Designing an antibody Fv against a DUF1858 domain-containing protein

This site asks a binder to cover exposed aromatic and aliphatic side chains while accommodating the acidic and basic residues around them. Burying a nonpolar group is usually favorable, but burying a charge without a partner is costly. The target was a DUF1858 domain-containing protein from a Candidatus Bathyarchaeota archaeon.

Target sequence: MSKEKITENTTLEEILKHPETSSVLVKHGIYCPTCPYARFEMAMLKISDVARSYGANLDVLLKELNEAVEKGQ

Starting Fv: VH: EVQLVQSGAEVKKPGASVKVSCKASGFSSKDRFTHWVRQRPGQGLEWIGWIDSSDDETMFDPKFQGKARITVDASISTAYLELSRLRSDDTAVYYCSRNSLLYWGQGTLVTVSS VL: AVVMTQTPLSLPVTLGQPASISCKSSQSLEHGRPPYHLNWFQQRPGQSPKRLIYLLSKLDSGVPDRFSGSGSGTDFTLKISRVEAEDLGVYYCWQSFNDLPTFGQGTKLEIK

Structure prediction before any mutation:
């Protein structure tokens, strides 16, 4: 999964490996890459849980994250 | 299904060392952090530290720095907690935990008595 | 290090009644970026700890919805809307803001 599509189960750590995702996250109110999460949390936190915590629309977020990764190749 | 199985209870004299093991099975390769937590008799939980199995990096609560050592043998999916210069107040149950403390081992009682 | 202070340390309850446990941090857990890195754990007598709540208010799988977590800044609360016998035990808050996590000292929930 990690170099493929971003899904609801993709971890925050995996997503942030793609620098182009940062602006998408901020647009949805998720203020990373300067997140205050501990290293061991970022490695396990699913984007679905993070989106719910920030009140972001998961379907829209996943679509835009995947679009950003494709464009950034 | 995930499982953490710890080594059996230990009885040690003051000044000795002890090494507790924690064997992990069923975990995703992405779940690479193992935590150790202490609970002294009748007292609360105390976080000791973690190890990242991908690079053997560790982090400790300052009160355990120099007292505790955490290692991992990735070939057998086993993490270890080693405590040195044991004192009677090191008597406790020691837990391993993974997935941001979602999964816990059964605990290992280490008793330090003269 | 962030010190987590729980009150009360012992909470006598009547089954079927609500219970509320407070956890206060020595520093604000707000770093300009919600949500809070605040978890709650339950430890029944003779058992390993069990995580109930993560990310302030999210229930772990299999945790009854009578449990809820809330709070902001330095003040956090675990609520049980209707205490059942299986809820008896010790409850711990835990912060993991930055890489130096700490537990609260625990609150023992026991029958009045």
């Amino acid at each position: 999964m990690s170099k493929e599509k971003i899904t609801e189960n993709t971890t925050l750590e995996e997503i942030l490996k793609h620098p182009e995702t940062s602006s998408v996250l901020v647009k949805h109110g998720i203020y990373c890459p300067t997140c205050p999460y501990a290293r061991f949390e970022m490695a396990m936190l699913k984007i679905s849980d993070v989106a719910r915590s920030y009140g972001a629309n998961l379907d829209v977020l996943l679509k835009e994250l995947n679009e950003a990764v494709e464009k950034g190749q | 299904e995930v499982q953490l199985v710890q080594s059996g209870a230990e009885v040690k004299k003051p000044g000795a060392s002890v090494k507790v093991s924690c064997k992990a099975s069923g975990f995703s390769s992405k779940d690479r952090f193992t935590h150790w937590v202490r609970q002294r008799p009748g007292q609360g939980l105390e976080w000791i530290g973690w190890i990242d199995s991908s690079d053997d990096e560790t982090m400790f609560d300052p009160k355990f720095q120099g007292k505790a050592r955490i290692t991992v043998d990735a070939s057998i999916s086993t993490a270890y907690l080693e405590l040195s210069r044991l004192r009677s107040d090191d008597t406790a149950v020691y837990y391993c935990s993974r997935n941001s403390l979602l999964y816990w081992g059964q605990g290992t009682l280490v008793t330090v008595s003269s | 290090a962030v010190v987590m202070t729980q009150t009360p340390l012992s909470l006598p309850v009547t089954l079927g009644q609500p219970a509320s446990i407070s956890c206060k941090s020595s520093q604000s857990l707000e770093h300009g970026r919600p949500p809070y890195h605040l978890n709650w754990f339950q430890q029944r007598p003779g058992q390993s700890p069990k995580r109930l709540i993560y990310l302030l208010s999210k229930l772990d799988s299999g945790v009854p919805d009578r449990f809820s977590g809330s709070g902001s800044g330095t003040d956090f609360t675990l609520k049980i809307s209707r205490v059942e016998a299986e809820d008896l035990g010790v409850y711990y808050c835990w912060q993991s803001f930055n890489d130096l996590p700490t537990f609260g000292q625990g609150t023992k929930l026991e029958i009045k």

All structures and binding changes came from computational prediction, and none was measured in the lab. Residues are numbered sequentially along each chain, not by an antibody scheme. Binder residues are marked VH or VL.

In the starting model, target F40 sat among VH F33, H35, W50 and S100 and VL W94, S96 and P101. VH K30 and R32 formed salt bridges with target E14 and E13, respectively. Each candidate was made from, and compared with, the best design so far, called the incumbent.

1. With VH S100N and VL K58I, predicted binding was improved. In CDR-H3, VH N100 gave up serine's hydrogen bond to the target F40 backbone but lay against both F40 and E41. In CDR-L2, VL I58 contacted target D49 and R52 without placing a positive charge near that arginine. Relief of repulsion is plausible, though neither replacement was tested alone. This candidate became the incumbent.

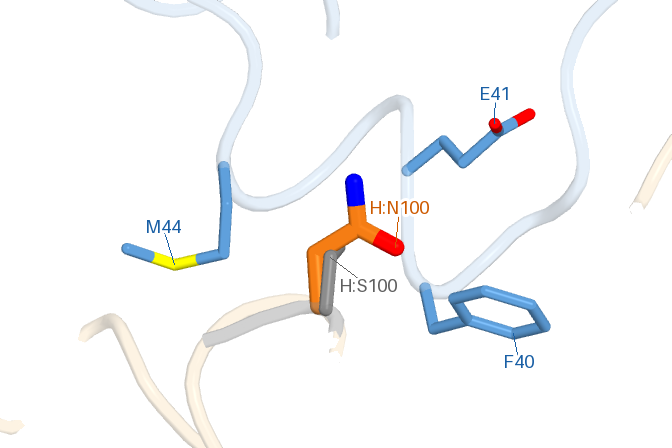
VH S100N with target F40, E41 and M44, showing the old side chain in gray, the new in orange and target residues in blue. Only one of the repeated predictions is pictured each time, with dashes for its possible hydrogen bonds; the text follows the consensus of the predictions, so the two can differ.

2. VL P35V/H37Y left predicted binding essentially unchanged. In CDR-L1, the valine kept contact with target Y54 and exchanged Y37 and S53 for V50. The tyrosine lost histidine's hydrogen bonds to target E41 and the P36 backbone, but bonded to the target Y31 backbone and touched P33, E41 and L45. Gains and losses may have cancelled, and the incumbent stayed.

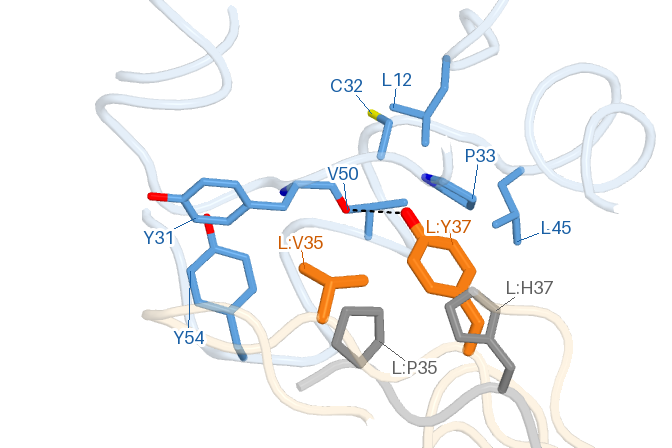
VL P35V/H37Y with target Y31, P33, L45, V50 and Y54.

3. The candidate carrying VL R33Y/S57F/N98D was predicted to bind better. In CDR-L2, VL F57 reached target S53, where serine had made no lasting contact. VL Y33 lost arginine's contact with target Y31, and VL D98 in CDR-L3 only grazed target P36, Y37, A38 and F40. The added aromatic surface may have helped, but its share is unknown. All three replacements were carried forward.

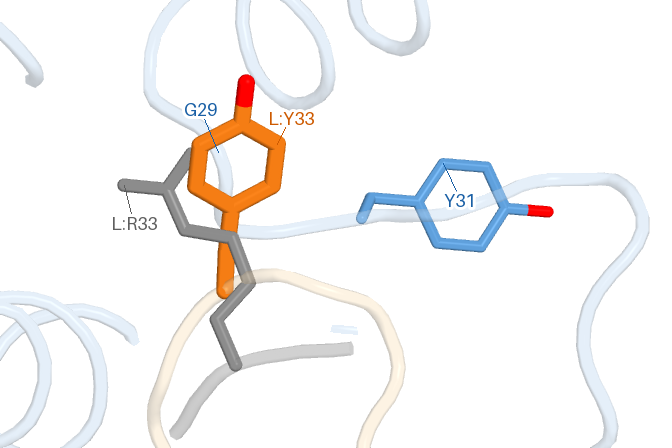
VL R33Y with target G29 and Y31.

4. VH R32Q with VL F57L was predicted to bind more weakly. The neutral glutamine in CDR-H1 lost the salt bridge to target E13, while the smaller leucine left target S53 and merely brushed R52. VL L55 also lost contact with target L45 and D49. Either replacement could have been responsible, and neither was kept.

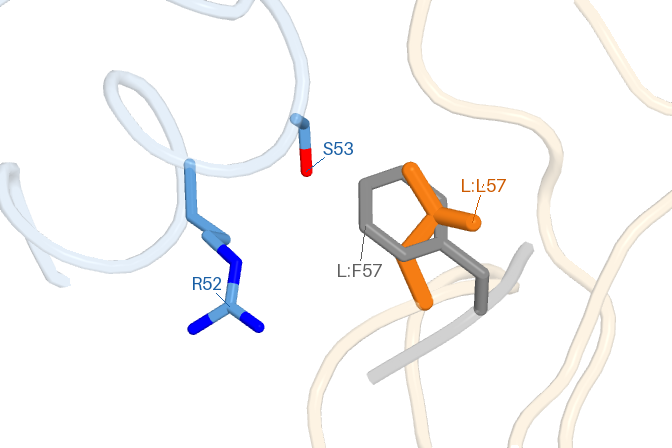
VL F57L with target R52 and S53.

5. For VL Y33F/S96R/F97W, predicted binding was greatly reduced. In CDR-L3, VL R96 turned serine's hydrogen bond with target E41 into a salt bridge, and VL W97 lost contact with target P36. VL F33 met target L12, C32, E41 and Y54, while VL H31 left target C35 and P36. Larger CDR-L3 side chains may have displaced the binder, outweighing the new contacts. The incumbent remained.

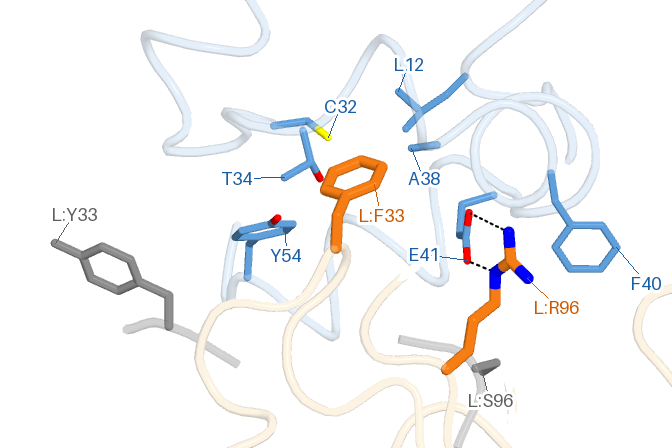
VL Y33F/S96R with target L12, C32, F40, E41 and Y54, the old binder laid onto the new pose.

6. VL Y33R/F97Y was predicted to bind more tightly. The restored arginine lay against target G29 and Y31 and hydrogen-bonded to the Y31 backbone. VL Y97 only skimmed target P36, Y37 and A38, whereas phenylalanine had rested on P36, and VL H31 gained contact with target Y37. Candidate 3 may therefore have improved despite losing the arginine, although the tyrosine could also have contributed here. Both replacements entered the incumbent.

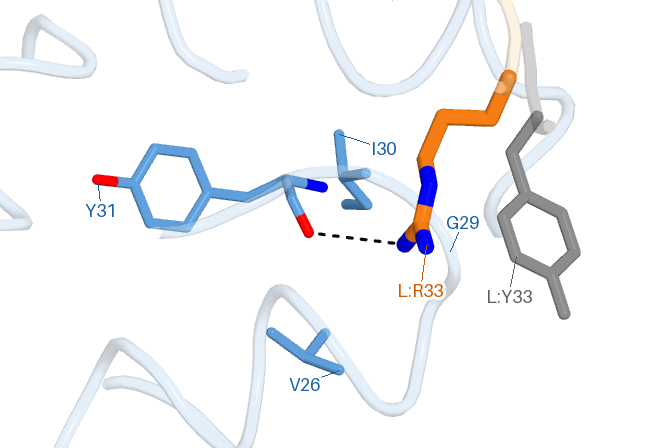
VL Y33R with target V26, G29, I30 and Y31.

7. VL P35Q/Y54N/L55I was predicted to bind far worse. The glutamine gained hydrogen bonds to target Y37 and Y54, but the framework replacement VL Y54N removed a hydrogen bond and packing with target D49. VL I55 touched target E41 instead of L45 and D49, and VL F57 left target S53. Disruption around CDR-L2 probably outweighed the new bonds, and the candidate was dropped.

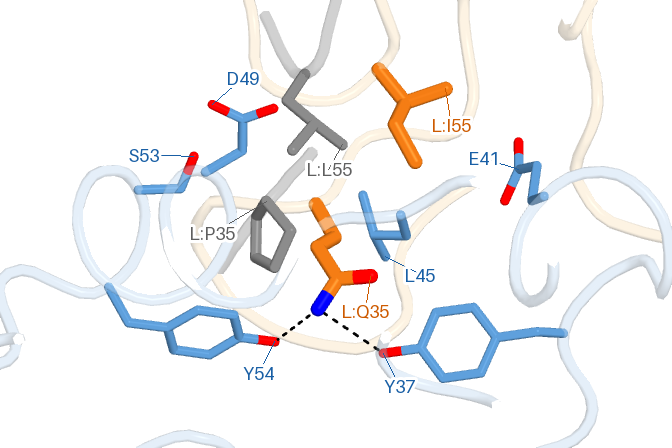
VL P35Q/L55I with target Y37, E41, L45, D49, S53 and Y54.

8. Combining VH D31R with VL S96G sharply reduced predicted binding. In the incumbent, VH D31 touched target M44, while VL S96 contacted target F40 and hydrogen-bonded to E41. The candidate could not be placed reliably, so no new contacts explain the result. Charge reversal or loss of the serine hydroxyl might have mattered. Neither change was retained.

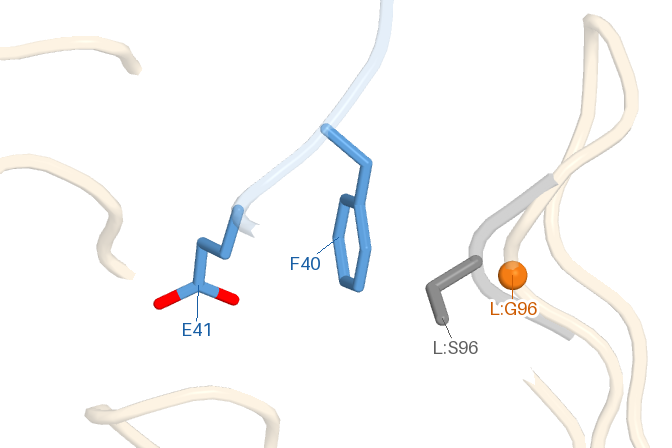
VL S96G with target F40 and E41.

9. With VH W50Y and VL P34V, the Fv was predicted to bind much more weakly. The smaller ring in CDR-H2 still met target F40 but no longer covered R39, which also lost its salt bridge with VL D99. VL V34 lacked the backbone hydrogen bond that proline had made to target Y54. Both regions may have contributed, and the incumbent stood.

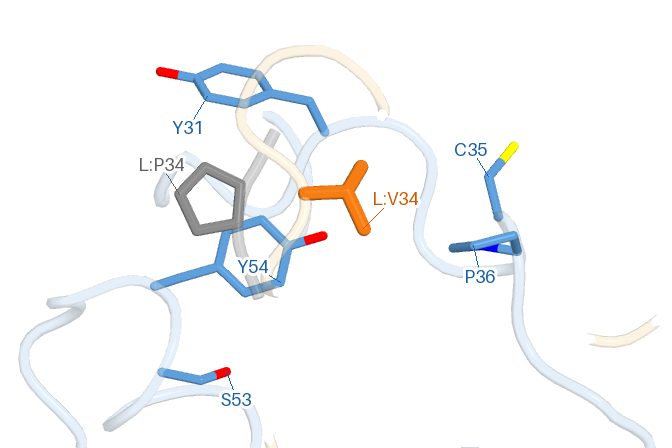
VL P34V with target Y31, C35, P36, S53 and Y54.

10. VH D31N/H35Y was predicted to bind far worse. The new side chains kept their respective partners, target M44 and F40, so their own contacts do not explain the drop. Elsewhere, VH W50 lost its packing and VL D99 its salt bridge with target R39. The larger tyrosine may have crowded the pocket around target F40. The pair was discarded.

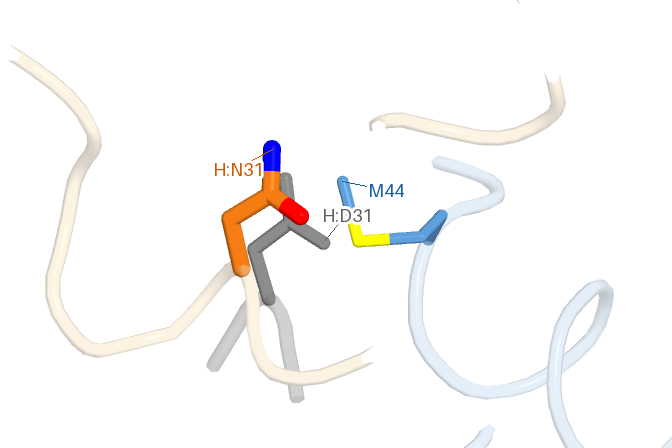
VH D31N with target M44.

11. Predicted binding was greatly reduced by VH F33L with VL Y97D. The VH F33 ring had spanned target R39, F40 and A43, whereas VL Y97 had made only glancing contact. No trustworthy model of the complex emerged, so lost aromatic packing and excess negative charge in CDR-L3 are only possible causes. The incumbent was kept.

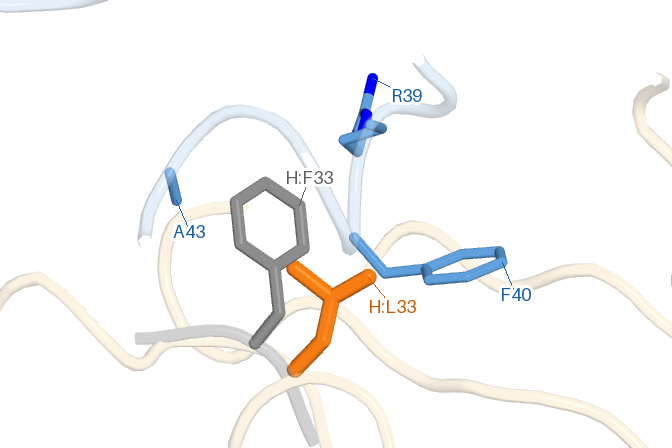
VH F33L with target R39, F40 and A43.

12. The candidate with VH K30P and VL D98R was predicted to bind much more weakly. Proline removed lysine's packing and salt bridge with target E14. VL R98 scarcely reached target P36, and neighboring VL D99 lost its hydrogen bond to the target R39 backbone. Altered charge or loop shape could account for the result, and neither replacement advanced.

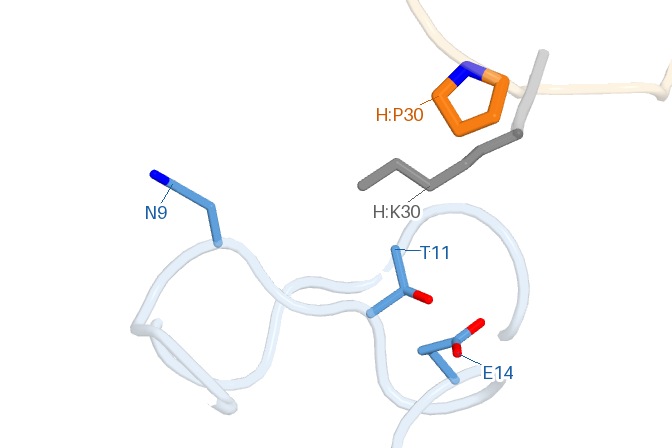
VH K30P with target N9, T11 and E14.

13. With VH K30H/N99L, predicted binding fell steeply. Histidine, shorter than lysine and mostly neutral, did not engage target E14, while VH L99 in CDR-H3 retained asparagine's contact with target M44. Together with candidate 12, this suggests that the lysine's salt bridge mattered, although neither candidate isolated it. The incumbent stayed.

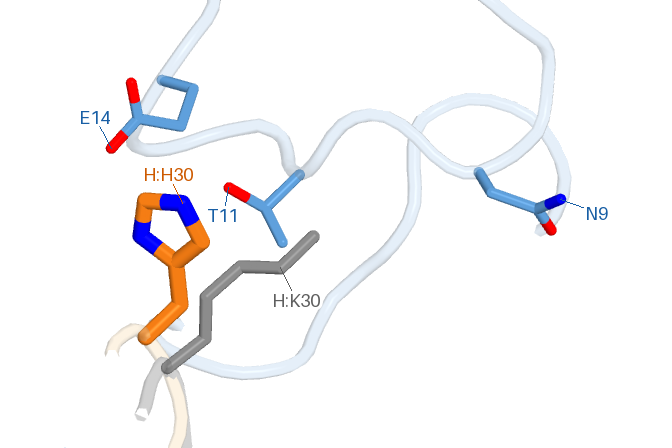
VH K30H with target N9, T11 and E14.

14. VH R32I with VL R33F/P34V was predicted to bind far worse. The isoleucine lost the salt bridge to target E13. VL F33 still touched target Y31 but lacked arginine's hydrogen bond to its backbone. Because VL V34 kept the backbone bond to target Y54 this time, the lost arginines seem the likelier cause. Nothing was carried forward.

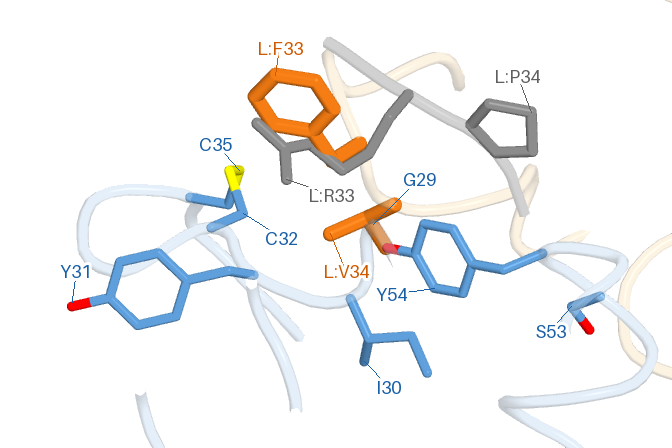
VL R33F/P34V with target G29, Y31, C35, S53 and Y54.

15. VL F57H/D98A greatly reduced predicted binding. The histidine lost contact with target S53, and the alanine, like the aspartate before it, hardly touched the target. Target R39 lost its packing with VH W50 and its salt bridge with VL D99, pairing with VH D52 instead. The effect may thus have been partly indirect. The candidate was set aside.

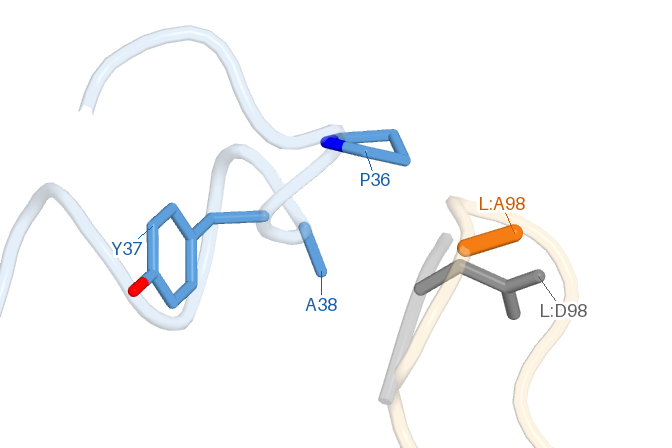
VL D98A with target P36, Y37 and A38.

16. VH N99W with VL L55H was predicted to bind much more weakly. The tryptophan kept contact with target M44, while the histidine traded leucine's packing against target L45 and D49 for a hydrogen bond to E41. VL F57 and I58 also left target S53 and D49, respectively. As in candidate 7, new polar contact apparently did not offset lost CDR-L2 packing, though tryptophan's bulk may also have hurt. The incumbent held.

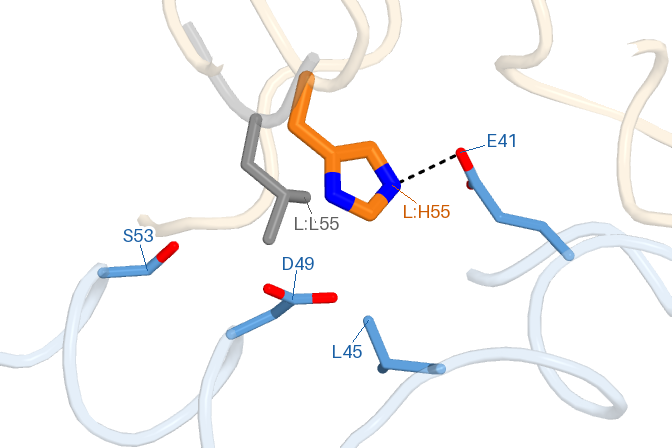
VL L55H with target E41, L45, D49 and S53.

The best design overall was candidate 6, which differed from the start by VH S100N and VL S57F/K58I/F97Y/N98D. It was predicted to bind far better than the starting Fv, and its interface was modelled with confidence.

Final Fv: VH: EVQLVQSGAEVKKPGASVKVSCKASGFSSKDRFTHWVRQRPGQGLEWIGWIDSSDDETMFDPKFQGKARITVDASISTAYLELSRLRSDDTAVYYCSRNNLLYWGQGTLVTVSS VL: AVVMTQTPLSLPVTLGQPASISCKSSQSLEHGRPPYHLNWFQQRPGQSPKRLIYLLFILDSGVPDRFSGSGSGTDFTLKISRVEAEDLGVYYCWQSYDDLPTFGQGTKLEIK

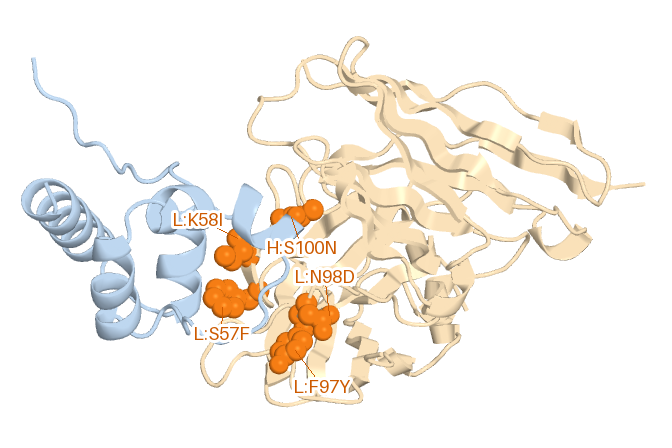
The final complex, with the target in pale blue, the binder in pale orange and side chains that differ from the start as orange spheres.

Because replacements were always combined, preferences at single positions are inferences. The predictions favor enclosing target F40 with VH F33, H35, W50 and N100 and VL W94 and P101, with a small hydroxyl side chain at VL 96 to bond with target E41. At the rim, they favor positive VH K30 and R32 opposite target E14 and E13, acidic VL D99 opposite target R39, and VL R33 at the target Y31 backbone. Along target L45, D49 and S53, they favor aromatic and aliphatic side chains: VL Y54, L55, F57 and I58.

The predictions argue against resizing the pocket's side chains, neutralizing the basic CDR-H1 residues, placing a positive charge near target R52, or exchanging CDR-L2 packing for polar contacts. A new salt bridge or hydrogen bond was not enough to improve predicted binding when the surrounding fit was lost.